# Minibinder variants against a putative Se/S carrier protein-like domain

The target was a putative Se/S carrier protein-like domain-containing protein from the Terrabacteria group.

Target sequence: MEYVATFYSHFGAIQFEQFCKQVSIAVHLQPVPRWLSSSCGTCAIFQVDRCIVEDIPEDILEDIEQVVEKQTEGYREIYKSN

Starting binder: SSEENEALVAIFNAARRIIEEEGLSVDEVYDLVRKIIEEAAEKEGMPRLYEYIDQIANLLKRMIRSGRIKRKPRASQ

All structures and binding effects here were predicted, not measured, and may be mistaken.

## Helices 1 and 3 at the target's Phe11 and Ile14

The swap N5T was predicted to destabilize the complex severely relative to the starting binder, which served as the reference. The binder's Asn5, in helix 1, had rested against target Ile14. With threonine no reliable binding mode emerged, suggesting that a small polar side chain was not sufficient there.

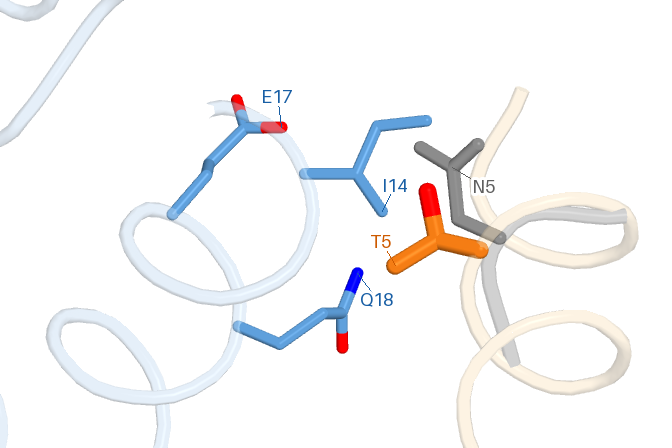
N5T laid onto the reference pose near target Ile14, Glu17 and Gln18, with the old side chain gray, the new one orange and target residues blue. Here and below, any dashes link polar atoms that lie close in one sampled model; the description keeps to bonds found in a majority of the models.

Pairing E6D with I56P gave a large predicted loss. The binder's Glu6 had only grazed target Gln18, whereas its Ile56, in helix 3, had packed against target Phe11. The variant could not be placed reliably. Proline may have disturbed the helix, although the swaps were not tested separately.

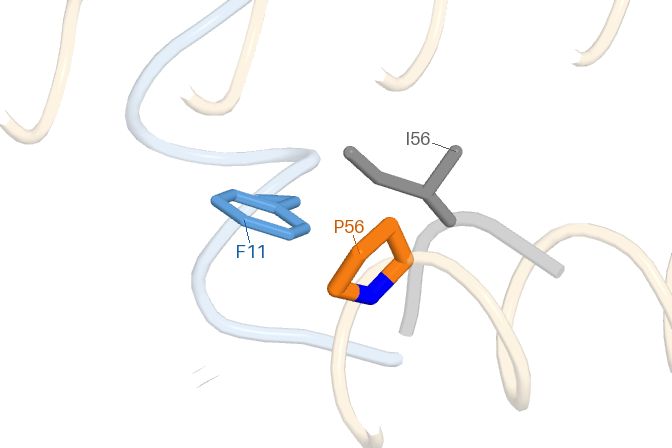
I56P beside target Phe11.

Predicted binding was sharply reduced by F12M. The binder's Phe12, in helix 1, had lain against target Phe11 and Asp59. Methionine left the pose uncertain, perhaps because its flexible chain could not replace a broad, rigid ring.

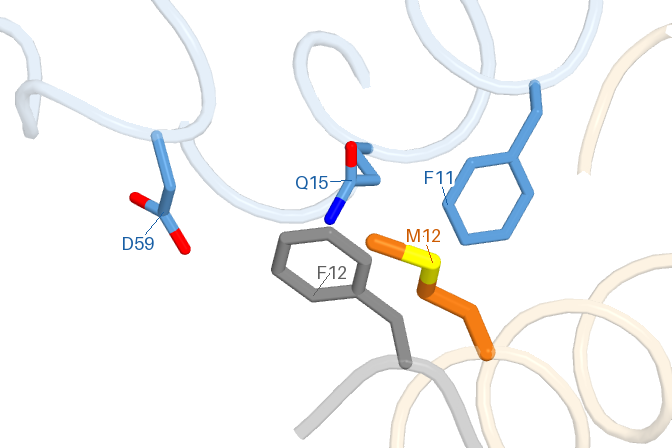
F12M with target Phe11, Gln15 and Asp59.

For Q55R, the predicted effect was strongly negative. The binder's Gln55, in helix 3, had touched target Ser9 and Phe11 and hydrogen-bonded to the backbone of target His10 and Phe11. No dependable complex was obtained with arginine, which is longer and cannot accept hydrogen bonds through its side chain.

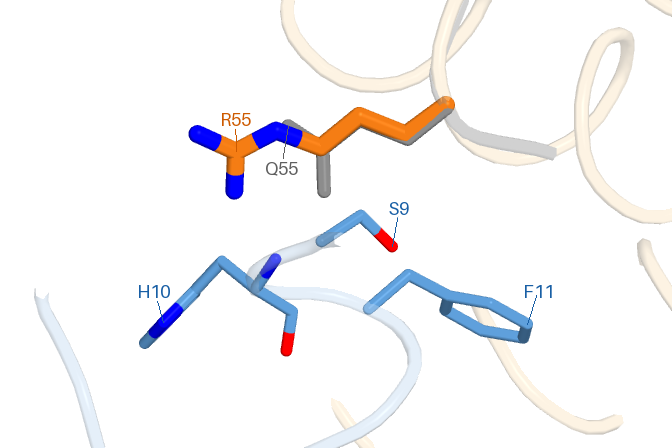
Q55R laid onto the reference pose at target Ser9, His10 and Phe11.

Q55L was also predicted to be highly damaging, and it yielded no trustworthy pose. Leucine's side chain cannot hydrogen-bond to the target backbone, so the result suggested that hydrophobic bulk was no substitute for the glutamine amide.

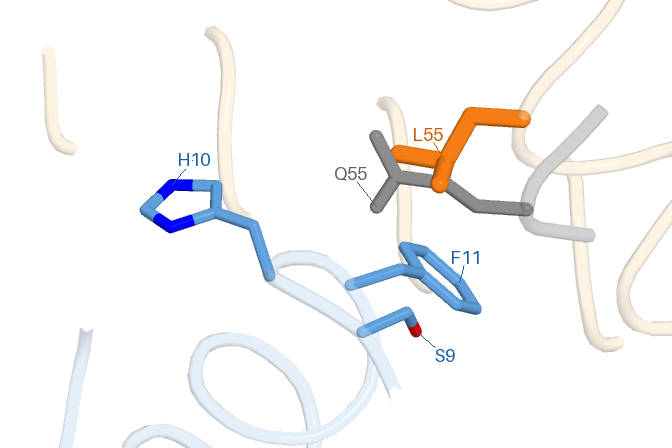
Q55L near target Ser9, His10 and Phe11.

## Helix 3 and the adjoining loop

The variant carrying Q55M and M63K showed a clear predicted loss. The binder's Met55 retained contact with target Phe11 but lacked the backbone hydrogen bonds. Further along helix 3, Met63 had packed against target Asp59 and Glu62, whereas Lys63 formed salt bridges with target Glu62 and Asp63.

Helix 1 changed partners too: the binder's Arg16 switched its salt bridge from target Asp59 to Glu62, its Phe12 left target Asp59, and its Val9 met target Phe11 as its Leu8 lost that contact. The new charge pairs apparently did not compensate.

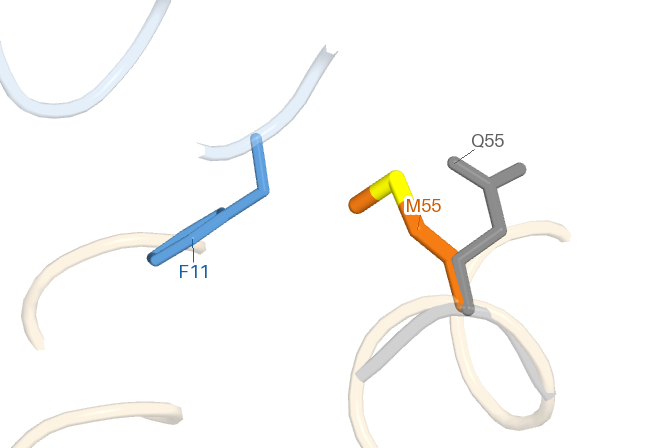
Q55M at target Phe11, with the old binder laid onto the new pose.

L59H was predicted to be tolerated, with essentially no change, and the reference was retained. The binder's Leu59, in helix 3, had spanned target Phe11, Glu62 and Asp63. Histidine kept only Asp63 of these but hydrogen-bonded to the backbone of target Asp59, possibly offsetting the lost packing.

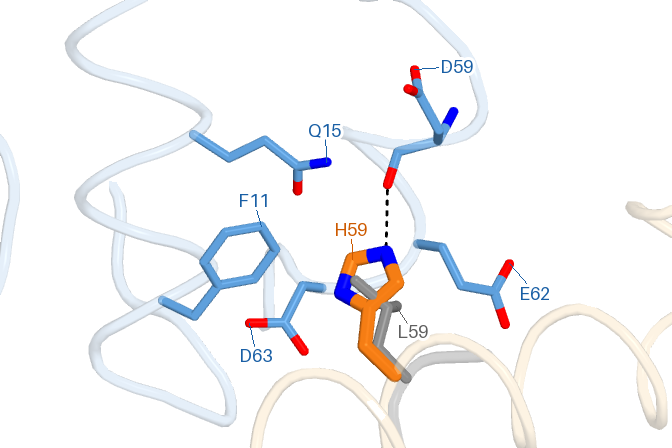
L59H among target Phe11, Gln15, Asp59, Glu62 and Asp63.

Together, Q55H and I56Y were predicted to destabilize the complex greatly. They replaced the binder's backbone-binding amide and the neighboring isoleucine at target Phe11 with rings. Crowding was plausible, but without a credible pose the cause remained open.

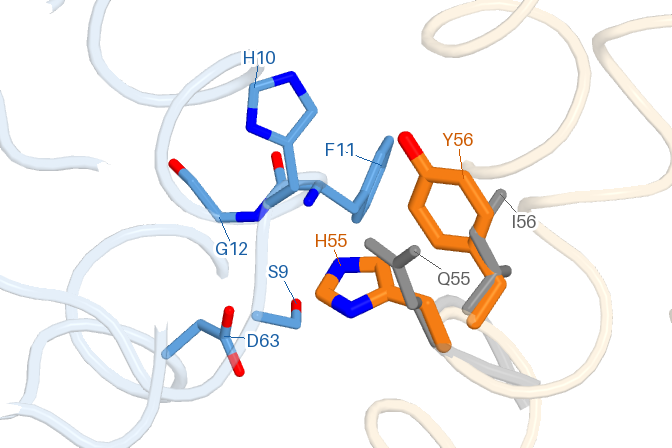
Q55H and I56Y laid onto the reference pose near target Ser9, His10, Phe11, Gly12 and Asp63.

A large predicted loss followed from combining N5V with R68K. The binder's Asn5 had touched target Ile14, and its Arg68, in the loop after helix 3, had packed against and formed a salt bridge with target Glu62. Although lysine preserved the charge, the variant's placement was uncertain, and either swap could have been responsible.

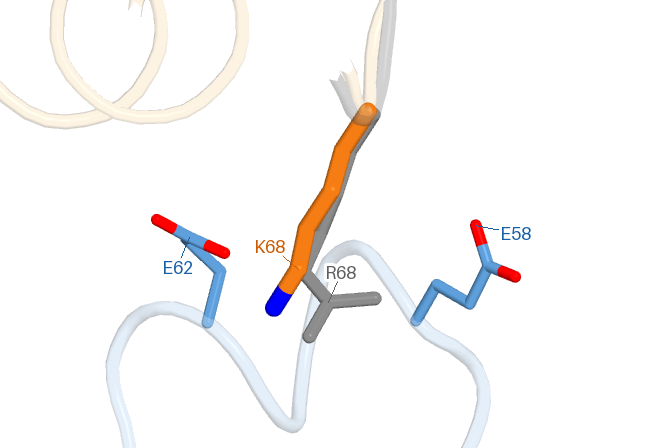
R68K laid onto the reference pose near target Glu58 and Glu62.

## The target's helical face and nearby acidic residues

V9I was predicted to stabilize the complex and became the reference. In helix 1, the binder's Val9 had contacted target Gln18, while isoleucine reached Ile14 as well. Its extra carbon probably extended the hydrophobic packing. Elsewhere, the binder's Arg62 and Arg68 gained contact with target Glu62 and Glu58, respectively, and its Gln55 stopped packing against target Phe11 but kept its hydrogen bonds.

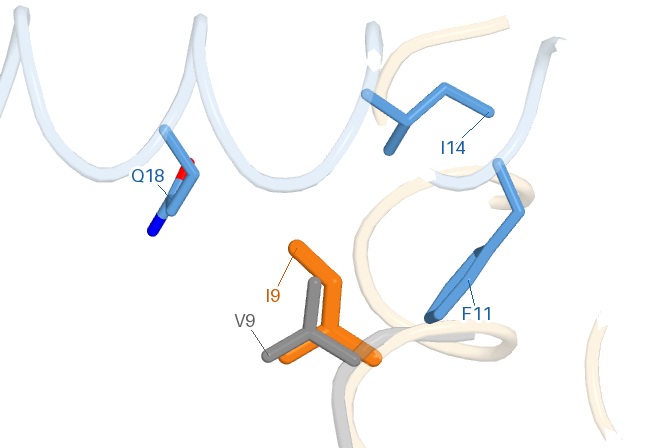
V9I with target Phe11, Ile14 and Gln18.

Against this reference, the predicted effect of M63N was strongly negative. The shorter asparagine scarcely reached target Asp59 and Glu62, which the binder's Met63 had covered, and the binder's Phe12 also lost target Asp59. Close packing seemed to matter even beside these charged residues.

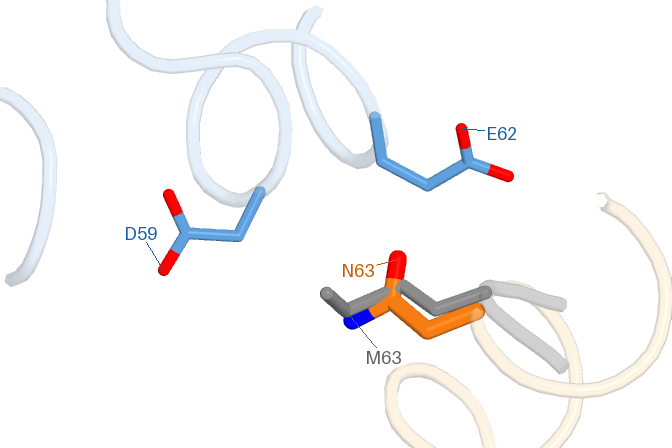
M63N near target Asp59 and Glu62.

With Q55Y, predicted binding was greatly reduced, and no reliable arrangement was found. Like the earlier replacements, tyrosine probably could not reproduce the bonds from the binder's glutamine to the backbone of target His10 and Phe11.

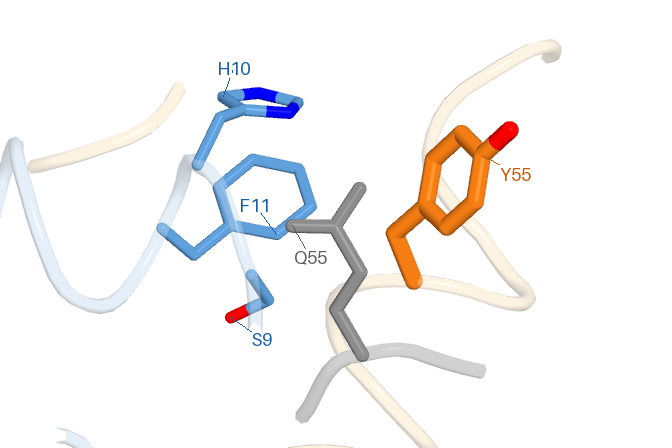
Q55Y beside target Ser9, His10 and Phe11.

The F12L and S25K variant was predicted to be severely damaging, leaving the pose unresolved. The binder's Ser25, in a loop, had made no consistent target contact. Removal of its Phe12 ring from target Phe11 and Asp59 was thus the likelier cause, in line with F12M.

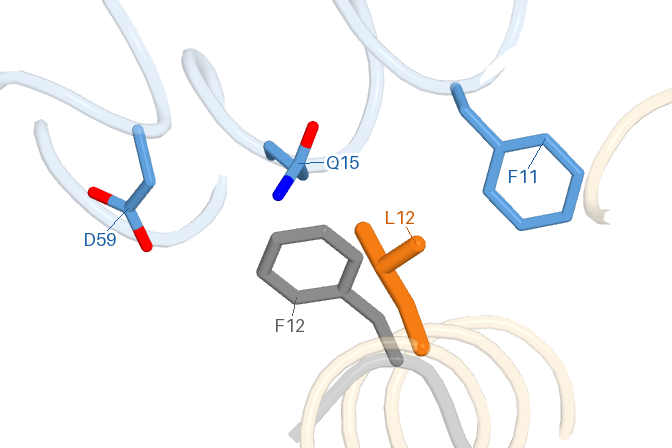
F12L with target Phe11, Gln15 and Asp59.

N5A produced a large predicted loss and no convincing complex. Alanine, like threonine and valine, lacks asparagine's amide, but the modest contact between the binder's Asn5 and target Ile14 did not explain such sensitivity.

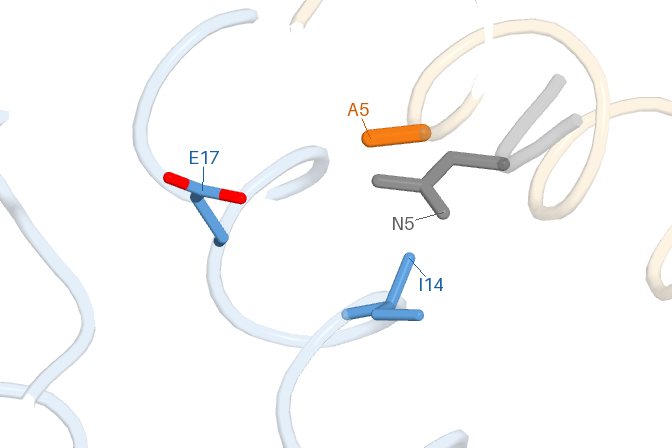
N5A near target Ile14 and Glu17.

Y52P with L59F was predicted to destabilize the complex appreciably. In helix 3, the binder's Tyr52 had covered target His10, Phe11 and Ile14, whereas proline made no lasting contact. The binder's Phe59 kept target Phe11 and Asp63, lost Glu62, and added Gly12, Gln15 and Ile60.

The pose shifted, bringing the binder's Asn5, Leu8 and Phe12 to target His10, Ile14 and Gln15, respectively. However, its Phe12 and Arg16 lost target Asp59, and its Gln55 lost the bond to the target His10 backbone. The new contacts apparently counted for less than those displaced.

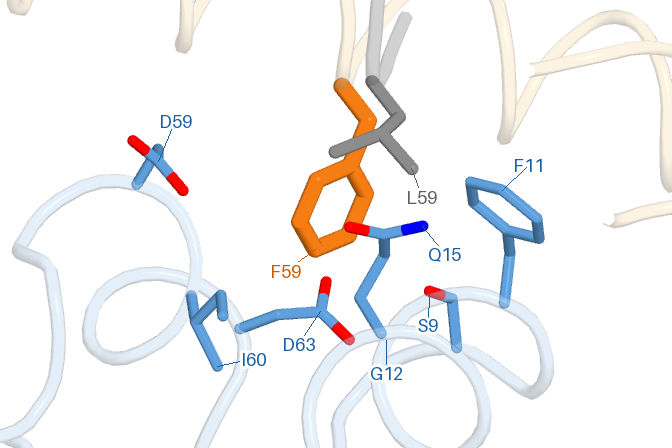
L59F among target Phe11, Gly12, Gln15, Ile60 and Asp63, with the old binder laid onto the new pose.

## The target's acidic patch and Phe11

R62Y was predicted to be very damaging. The binder's Arg62, in helix 3, had lain against target Glu62 and formed a salt bridge with target Asp63. Tyrosine gave no dependable pose, plausibly because it removed a positive charge facing these carboxylates.

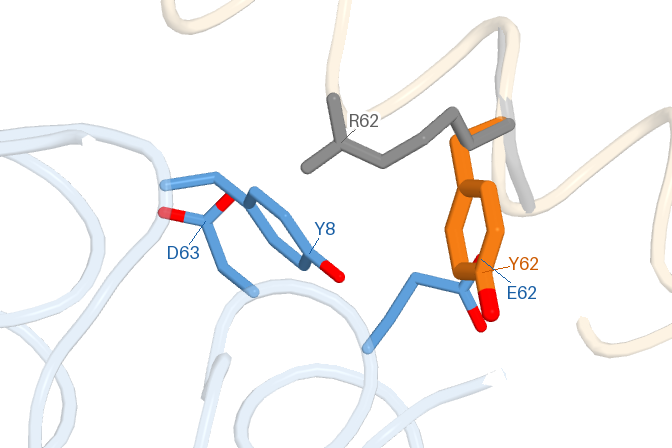
R62Y laid onto the reference pose near target Tyr8, Glu62 and Asp63.

Predicted binding was steeply reduced when R16K accompanied I56L. The binder's Arg16, in helix 1, had paired with target Asp59, and its Ile56 had packed against target Phe11. The swaps preserved charge and hydrophobicity, yet the variant could not be positioned with confidence.

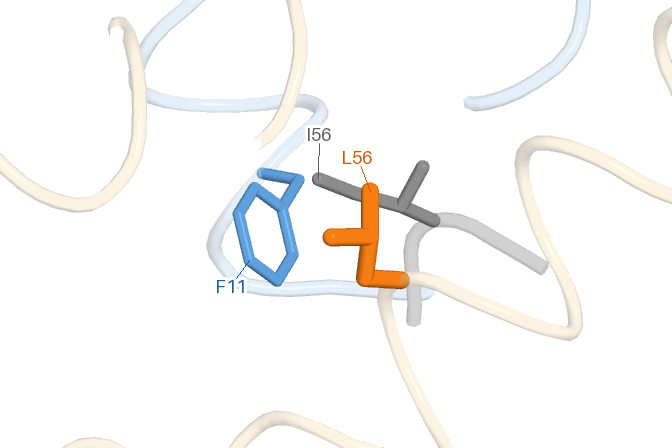
I56L beside target Phe11.

Combining R16K with S66R gave a predicted gain, and this variant became the reference. The binder's Lys16 kept the salt bridge to target Asp59 and also packed against it. In helix 3, the binder's Ser66 had hardly reached target Glu62, whereas Arg66 packed against it and formed a salt bridge. The binder's Arg62 also traded packing for a salt bridge with that glutamate.

Added positive charge plausibly suited this acidic patch, although neither swap was tested alone. The result also pointed to I56L as the likelier problem in the preceding variant.

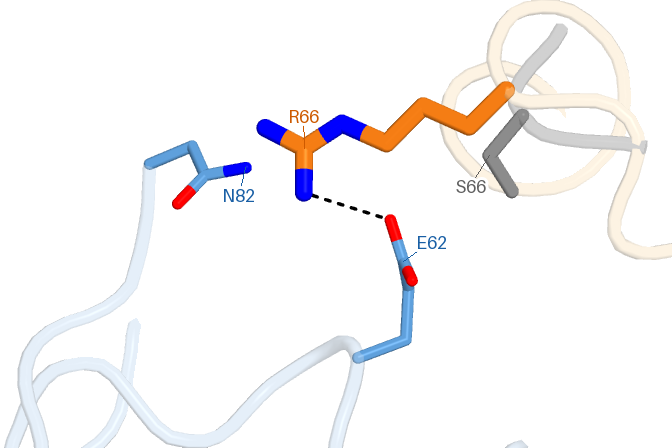
S66R with target Glu62 and Asn82.

For I56D, the predicted effect was strongly negative. Aspartate only brushed target Ser9 and Phe11, giving up isoleucine's packing against the ring. The binder's Ile9 moved from target Gln18 to Phe11, and its Phe12 and Lys16 lost packing against target Asp59, although its Arg68 gained some against target Glu62. Taken with the proline, tyrosine and leucine variants, this suggested a need for isoleucine's shape as well as its hydrophobicity.

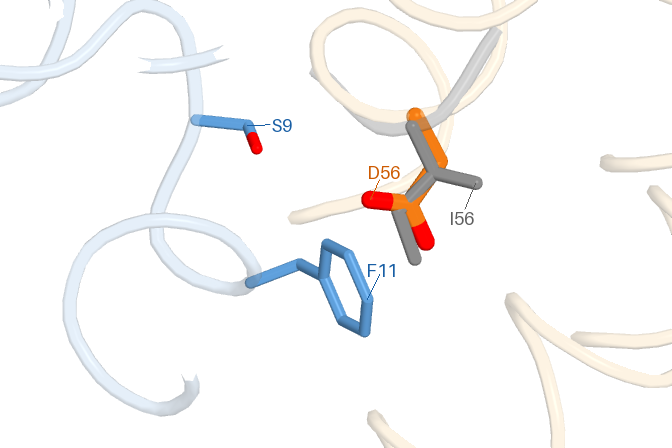
I56D near target Ser9 and Phe11, with the old binder laid onto the new pose.

## What the target wants from a binder

The best design carried V9I, R16K and S66R. It had a confidently modelled interface, and its predicted binding was greatly improved over the start.

Final binder: SSEENEALIAIFNAAKRIIEEEGLSVDEVYDLVRKIIEEAAEKEGMPRLYEYIDQIANLLKRMIRRGRIKRKPRASQ

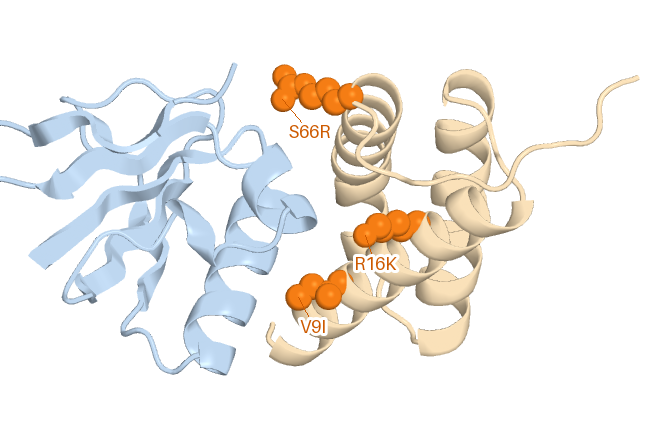
The whole final complex, with the target pale blue, the binder pale orange and side chains that differ from the start as orange spheres.

The predictions favored a closely fitted hydrophobic surface over the target's Phe11 and Ile14, supplied by the binder's Leu8, Ile9, Phe12, Tyr52, Ile56 and Leu59. They preferred an aromatic ring at binder position 12 and isoleucine at 9 and 56, while 59 also accepted histidine. The binder's amides were best kept: Gln55 for the backbone of target His10 and Phe11, and Asn5 beside target Ile14.

Opposite the target's Glu58, Asp59, Glu62 and Asp63, the predictions favored long, positive side chains at binder positions 16, 62, 66 and 68, with methionine packing at 63. They disfavored replacing the binder's Gln55, shortening its Met63 or neutralizing its Arg62, as well as variants with proline in helix 3 or a negative charge against target Phe11. Even chemically conservative swaps near that ring were best avoided at binder positions 12 and 56.